A phenylalanine on a helix, flanked by other aromatic side chains and near an acidic loop, marked the site on this target, the ENTH domain of the Arabidopsis thaliana clathrin coat assembly protein AP180. The binder was a nanobody. All structures and outcomes here were computed, and none came from an assay.

Target sequence: TGGGDLTTLEVAILKATSHDEEVPIDDRLVTEILGIISSKKSHAASCAAAIGRRIGRTRNWIVALKSLVLVLRIFQDGDPYFPREVLHAMKRGAKILNLSSFRDDSNSCPWDFTAFVRTFALYLDERLDCFLTGKLQR

Starting nanobody: QLQLVESGGGLVQAGGSMRLSCAASGSIKGYFMGWHRQAPGKQRELVAAILEGVTNYDDSVKGRFTISRDNTKNTVYLQMNSLKVEDTAVYYCARLTGRGGPRDYWGQGTQVTVSS

The predicted pose of the binder on its target:
């Protein structure tokens, strides 16, 4: 089941970041993700990469926002190496917190939801150093 | 079916403060919540939004208005300081799904009138 852990992780991320606008991020899925990445240090890197793929492929603001909420939850309660893995993935080109160009092509409704995604990403990016050192308690 | 009820509006002098409350009939935890306003003859505009403690504001109210939430009371607040005549509007609380359809929930609104 070792190979199955990474598949399970990616499926959990997809489910947690669903485009279902009536359902907030599922705490049980967040808990599952936290458990998987705490079990092995390499899983934090895999998690950052999977979230980056999810955010980078989406044009849906709900998916993007849930992905950012998931990042926040992992920063707060998850593996202490995860913030470093997010930074590392971004330096290699992943779109995780660097979303200044994000647009929701599927939404005829306004700027304010796209702007909120950008604001949330900026919030996390501005605080990334604090998460890296463990100084920001949330 | 979620119901949102705004309260706290009324008449206030310019420069004054006012706190609006939005009581929800169900859980608001994890949901994107916002305050909108509509002045006479203008379109409804988003004033402030909150999700998971992260907030965003229209430029016209930054530094003067603060949105907050209390998940245990299922209530969203809008603290409005340094009020201007231009802030006069009906203020609406909303739980937003992001697509603007029938799944958004809106309150009836509360009137805020700022006199010079």
């Amino acid at each position: 089941t070792g190979g199955g852990d990474l598949t399970t992780l990616e499926v959990a991320i997809l489910k947690a970041t669903s485009h279902d606008e009536e359902v907030p991020i599922d705490d049980r899925l967040v808990t599952e993700i936290l458990g998987i990445i705490s079990s092995k240090k390499s899983h934090a890197a895999s998690c950052a990469a999977a979230i980056g793929r999810r955010i980078g492929r989406t044009r849906n603001w709900i998916v993007a926002l849930k992905s950012l909420v998931l990042v926040l939850r992992i920063f707060q309660d998850g593996d202490p190496y995860f913030p470093r893995e997010v930074l590392h993935a971004m330096k290699r080109g992943a779109k995780i917190l660097n979303l200044s160009s994000f647009r929701d092509d599927s939404n005829s409704c306004p700027w304010d939801f796209t702007a909120f995604v950008r604001t949330f990403a900026l919030y996390l990016d501005e605080r990334l150093d604090c998460f890296l050192t463990g100084k920001l308690q949330r | 079916q979620l119901q949102l009820v705004e309260s706290g509006g009324g008449l206030v002098q310019a420069g004054g403060s006012m706190r609006l409350s939005c009581a929800a009939s169900g859980s608001i935890k994890g949901y994107f919540m916002g305050w909108h306003r509509q002045a006479p003859g203008k379109q409804r505009e988003l004033v402030a939004a909150i999700l998971e403690g992260v907030t965003n504001y229209d430029d016209s109210v930054k530094g003067r208005f603060t949105i907050s939430r209390d998940n245990t009371k299922n209530t969203v607040y809008l603290q409005m300081n340094s009020l201007k005549v231009e802030d006069t509007a009906v203020y609406y609380c909303a739980r937003l799904t992001g697509r603007g359809g029938p799944r958004d929930y809106w309150g009836q609104g509360t009137q805020v009138t700022v006199s010079s």

Numbering runs sequentially along each chain, without an antibody scheme. That phenylalanine, target F116, initially lay against binder F32 in CDR1 and A49, L51, V54 and N56 in CDR2, while CDR3 arginines paired with target E21 and E22. Each trial modified the best design so far, the incumbent.

Trial 1 made D104->Y in CDR3, where the aspartate had no stable target contact. It was predicted to boost binding and was kept. The tyrosine found no steady partner either, but binder R95 gained a salt bridge to target E22 and binder L46 left target D112. Removing a negative charge near an acidic surface may have helped indirectly.

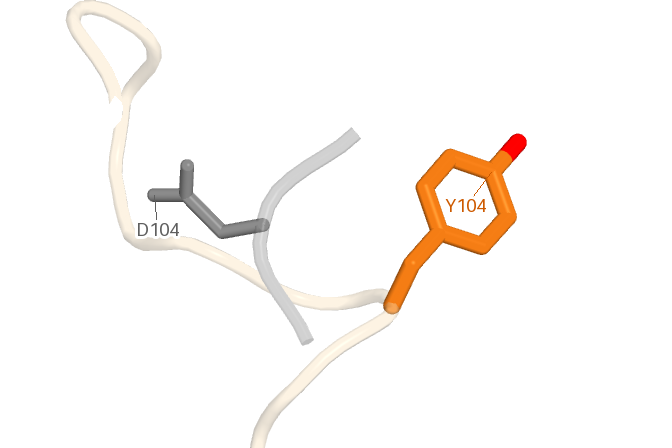
D104->Y, with the old binder overlaid on the new pose, the old side chain gray and the new orange; target residues, blue in close-ups, are too distant to appear. The close-ups each come from a single predicted structure, whose polar contacts are dashed; the text counts only contacts that most of the models share.

Trial 2 combined I28->V/G101->P/P102->D. Of the old residues, only P102 even grazed the target, at W111. The set was computed to be unfavorable and was dropped. None of the new side chains made lasting contact, the pose shifted, and binder V54 lost target F116. Moving a proline within CDR3 may have altered the loop's shape.

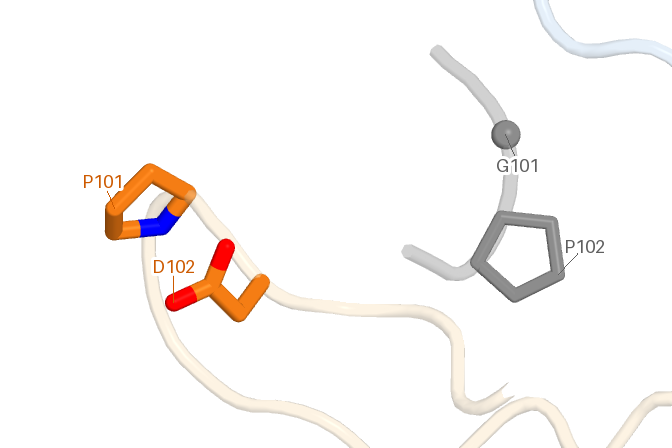
G101->P/P102->D, with the old binder overlaid on the new pose and no target residue near enough to draw.

Trial 3 tried G30->W/N56->Y/T97->Y. G30 had brushed target P24, N56 had touched target F116 and T119, and T97 had met target E21. The modelled interface deteriorated, so the incumbent stayed. In a shifted pose, W30 reached target D27, V69 and R73, Y56 lay on F116, and Y97 met P24 and W61. The salt bridge from binder R95 disappeared. The added bulk may have displaced the binder, though no single substitution could be blamed.

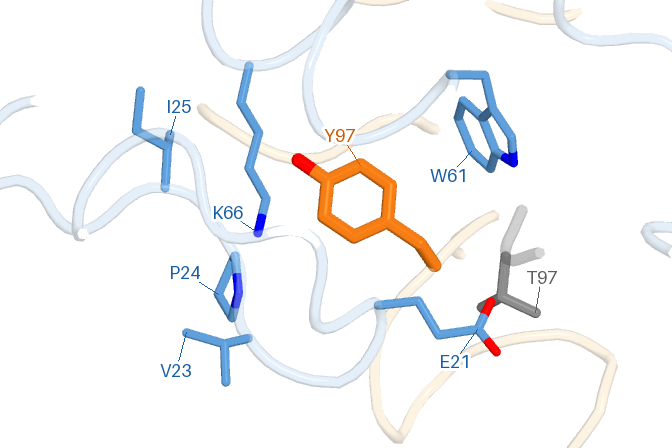
T97->Y with target E21, P24, W61 and their neighbors.

Trial 4 introduced F32->V/G98->K/R99->H. F32 had nestled among target W61, L65, F113 and F116, while the other two only skimmed the surface around target E21 and S108. This was expected to reduce affinity and was discarded. K98 formed a salt bridge with the target's D104 and H99 hydrogen-bonded to target E21 and E22, but V32 retained only W61 and F116. The polar gains perhaps failed to repay the lost hydrophobic packing.

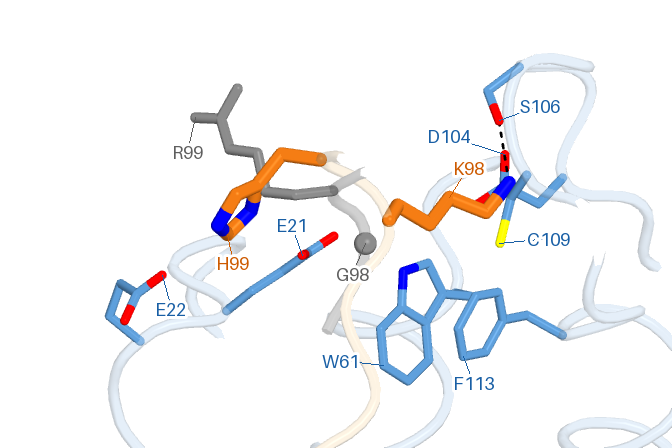
G98->K/R99->H with target E21, E22, W61, D104 and S106.

Trial 5 made I28->V/F32->Y/L96->P. I28 had no steady partner, F32 sat in the aromatic cluster, and L96 touched target F113. The modelled interface improved, and all three were carried forward. The pose shifted, leaving Y32 on target F113 and F116, P96 on target W61 and F113, and V28 still out of contact. Binder Y104 now reached F113 too, and binder L46 regained target D112. Proline may have stiffened CDR3 against the rings, but this trial could not apportion credit.

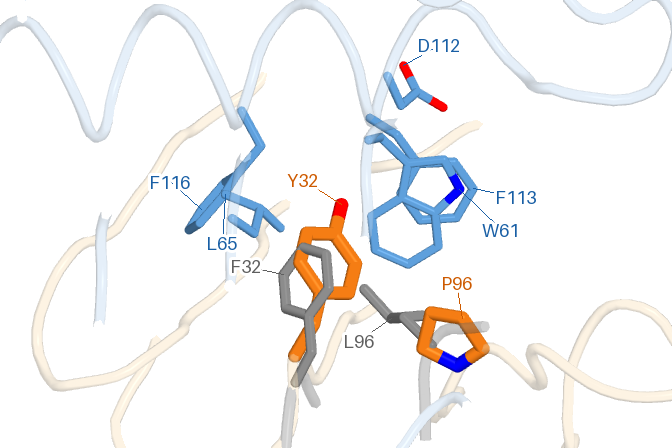
F32->Y/L96->P among target W61, L65, D112, F113 and F116.

Trial 6 tested P102->D alone, at a proline then lacking stable contact. It was predicted to be neutral and was not adopted. The aspartate also stayed free, as might suit a solvent-facing position. Binder T97 and G98 gained backbone hydrogen bonds to target E22 without evident net benefit.

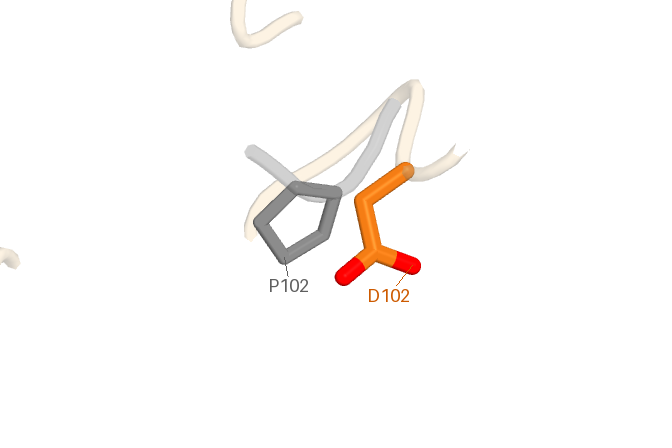
P102->D, with no target residue close enough to show.

Trial 7 isolated N56->Y, replacing the asparagine that lay on target F116 and T119. It was expected to enhance affinity and joined the incumbent. Y56 covered target A115 and F116, and binder Y104 gained a hydrogen bond to target D112. A ring plausibly suited this nonpolar helix face, which suggests that trial 3 suffered from its other substitutions or its different background.

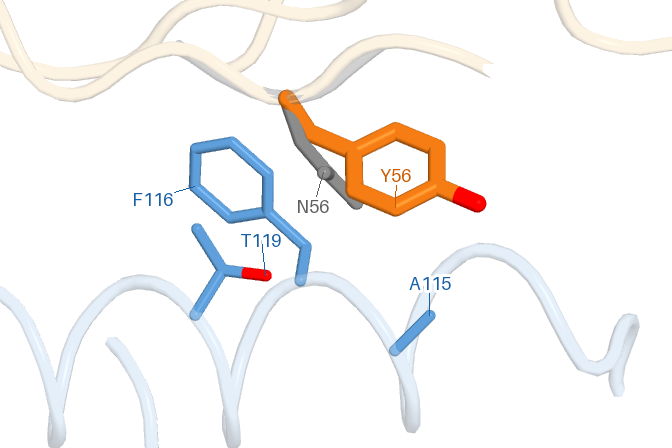
N56->Y beside target A115, F116 and T119.

Trial 8 applied Y32->F/P96->L/P102->D. Y32 had touched target F113 and F116, P96 had touched W61 and F113, and P102 by now rested on target C109, P110 and F113. The set was predicted to diminish binding sharply and was rejected. The pose moved: F32 added target L65, L96 kept only W61, and D102 merely grazed E22. Since P102 had acquired partners, the earlier neutrality of aspartate there may no longer have held.

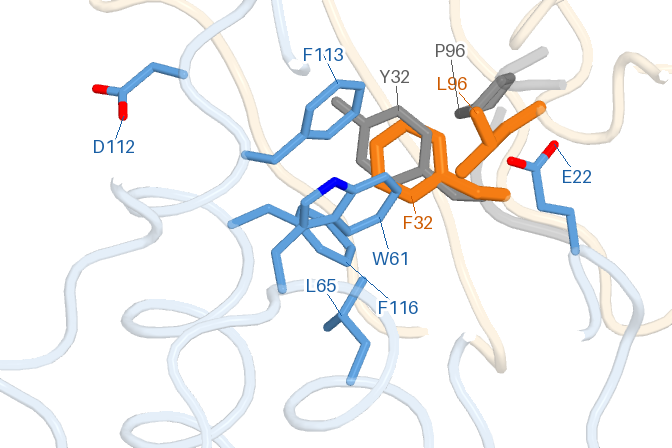
Y32->F/P96->L with target W61, L65, F113 and F116.

Trial 9 made Y32->I/L51->Y/T55->Y. Y32 had lain on target F113 and F116, L51 among target L65, V69, F116 and F120, and T55 only lightly against F116 and T119. The result was computed to be highly unfavorable, and the incumbent stood. I32 added target W61, Y51 lost F120, and Y55 had no lasting contact. Binder V54 also came off target F116 and Y123, so a ring at 51 may have crowded CDR2, compounding the removal of Y32.

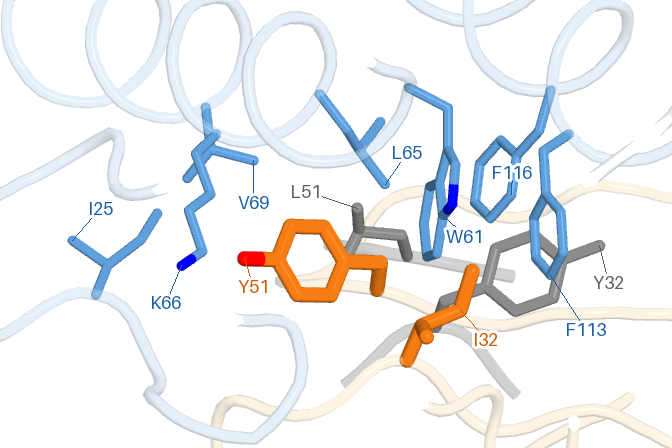
Y32->I/L51->Y with target W61, L65, V69, F113 and F116.

Trial 10 made only Y32->F, removing the hydroxyl from the ring against target F113 and F116. This was predicted to be strongly deleterious and was not kept. F32 held both partners, yet binder P96 lost target W61 and F113, and binder V54 lost F116. The hydroxyl apparently helped seat the surrounding interface, although no hydrogen bond from it to the target was seen to explain how.

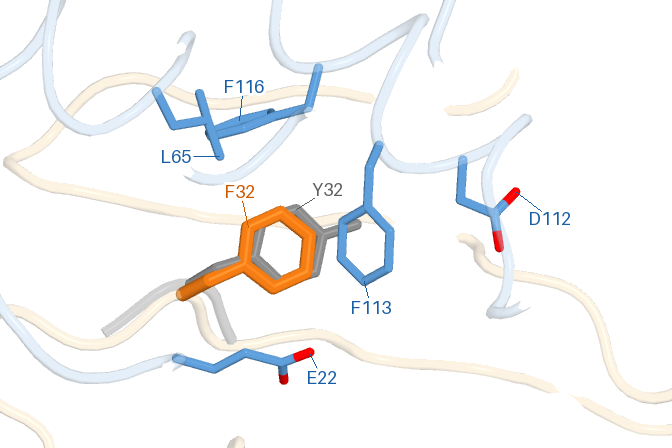
Y32->F near target E22, D112, F113 and F116.

Trial 11 replaced the same tyrosine, on target F113 and F116, through Y32->V. Affinity was expected to fall steeply, so Y32 remained. Valine touched both rings and target W61, but binder V54 again left F116, and binder Y104 lost its hydrogen bond to target D112. Hydrophobic contact alone seemed insufficient at this position.

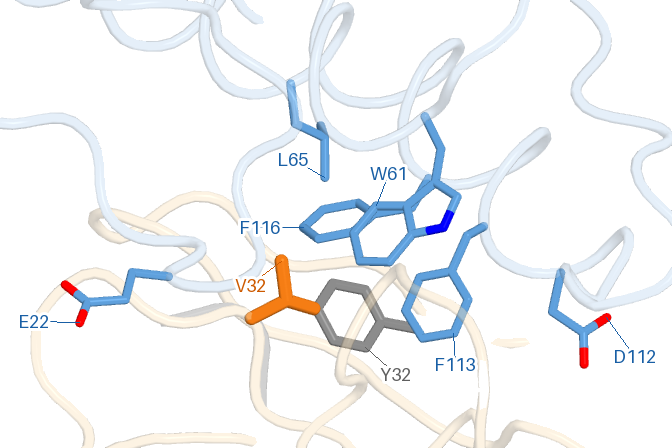
Y32->V near target W61, D112, F113 and F116.

Trial 12 combined L51->M/V54->M/G98->R. L51 had contacted target L65, V69, F116 and F120, V54 had contacted F116, F120 and Y123, and G98 had skimmed E21 and E22. The trio was predicted to diminish binding and was set aside. M51 traded target F120 for I25, M54 added T119, and R98 formed salt bridges with target D20 and E22. Binder Y104 lost its hydrogen bond. Flexible methionines may have fitted less snugly than branched residues, and exposed salt bridges often contribute little.

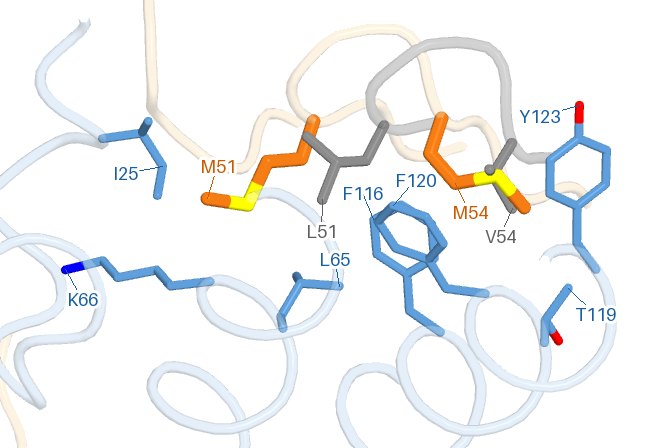
L51->M/V54->M with target I25, L65, F116, T119, F120 and Y123.

Trial 13 made L51->E at the leucine surrounded by target L65, V69, F116 and F120. It was computed to be very unfavorable and was discarded. The binder could not be placed reliably, so no new contacts could be assigned. The likely cause was the cost of burying a charge in a hydrophobic patch.

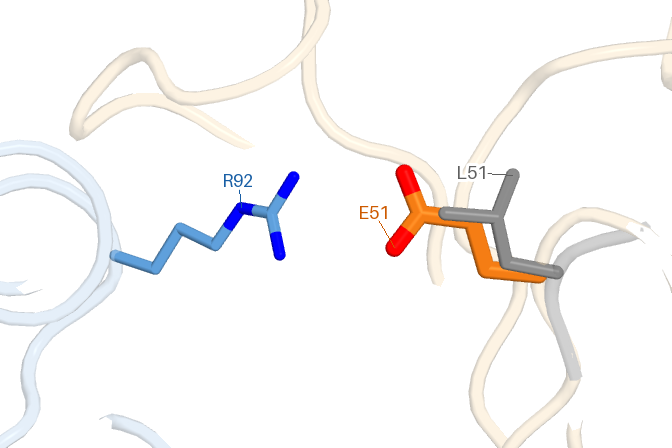
L51->E, with the old binder overlaid on the new pose and target R92 drawn.

Trial 14 tried Y31->W in CDR1, where tyrosine leaned on target P24. The modelled interface deteriorated, and Y31 was retained. Tryptophan spread across target E22, V23 and P24, while binder H36 gained a hydrogen bond to target D112. These added contacts did not explain the outcome.

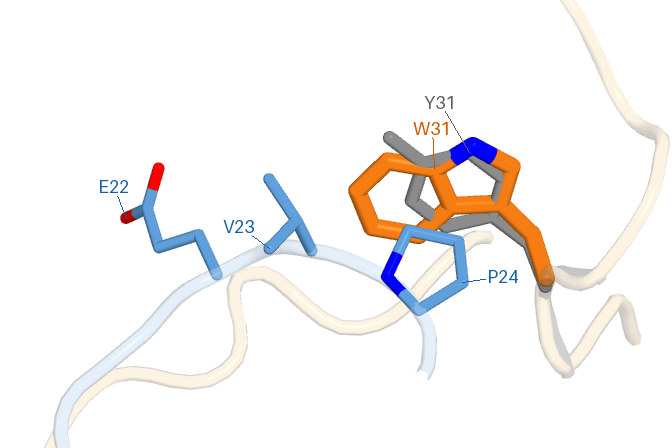
Y31->W alongside target E22, V23 and P24.

Trial 15 introduced V54->F where valine met target F116, F120 and Y123. It was expected to reduce affinity greatly and was dropped. Phenylalanine kept those partners and added T119, but binder L51 lost target F120. The larger ring probably disturbed packing that the two smaller residues had shared.

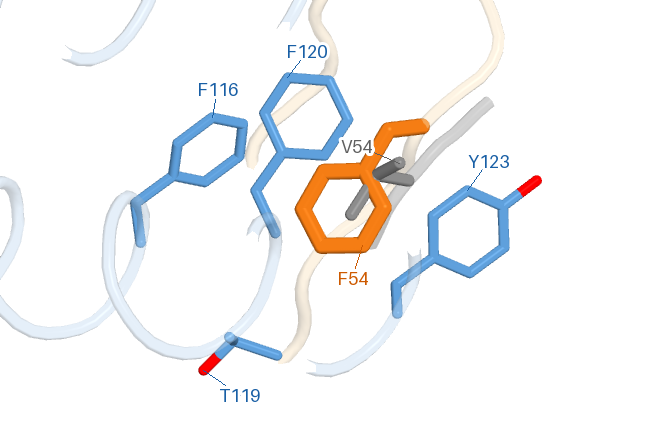
V54->F against target F116, T119, F120 and Y123.

Trial 16 made G30->I/E52->W/P96->R. G30 had brushed target P24, E52 had lain along V69 and F120, and P96 had sat on W61 and F113. The combination was predicted to be severely deleterious and was rejected. In a shifted pose, I30 touched target P24, W52 moved to P24, I62, L65 and K66, and R96 added a salt bridge to E21. Binder Y31, Y32 and L46 lost target P24, F116 and D112, respectively, suggesting that the larger side chains levered the binder out of position.

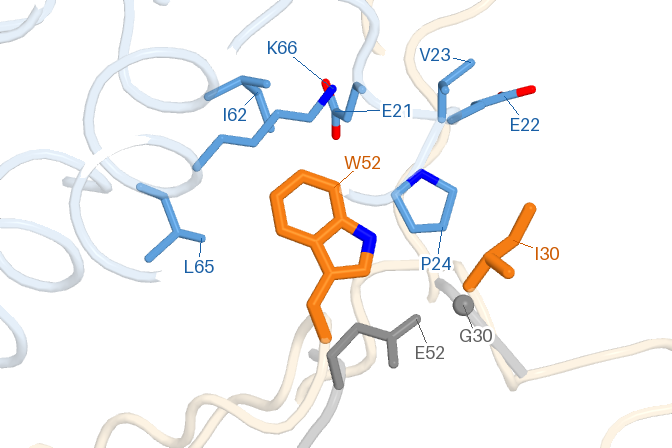
G30->I/E52->W, with the old binder overlaid on the new pose, near target P24, I62, L65 and K66.

The best design overall was the incumbent from trial 7, carrying I28->V/F32->Y/N56->Y/L96->P/D104->Y. It was predicted to bind far better than the start, with a confidently modelled interface.

Final nanobody: QLQLVESGGGLVQAGGSMRLSCAASGSVKGYYMGWHRQAPGKQRELVAAILEGVTYYDDSVKGRFTISRDNTKNTVYLQMNSLKVEDTAVYYCARPTGRGGPRYYWGQGTQVTVSS

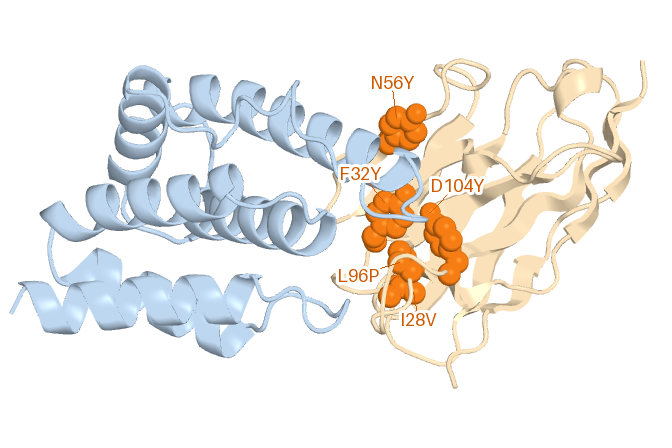
The whole final complex, with the target pale blue, the binder pale orange and side chains that differ from the start as orange spheres.

The predictions favored a close fit around target F116 and its neighbors W61, F113 and F120. On the binder, that meant tyrosine specifically at 32, tyrosine at 56, and compact, branched hydrophobic residues at 51 and 54. In CDR3, they favored tyrosine over aspartate at 104, which ended up beside target D112 and F113. Binder P96 and P102 also lay against F113, although neither was shown to help on its own, and V28 may have been a passenger.

The predictions argued against a negative charge at binder position 51, a larger ring at 31, an aromatic at 54, and removing the hydroxyl at 32. Extra contacts and new salt bridges to the acidic loop did not rescue designs that disturbed the central hydrophobic packing.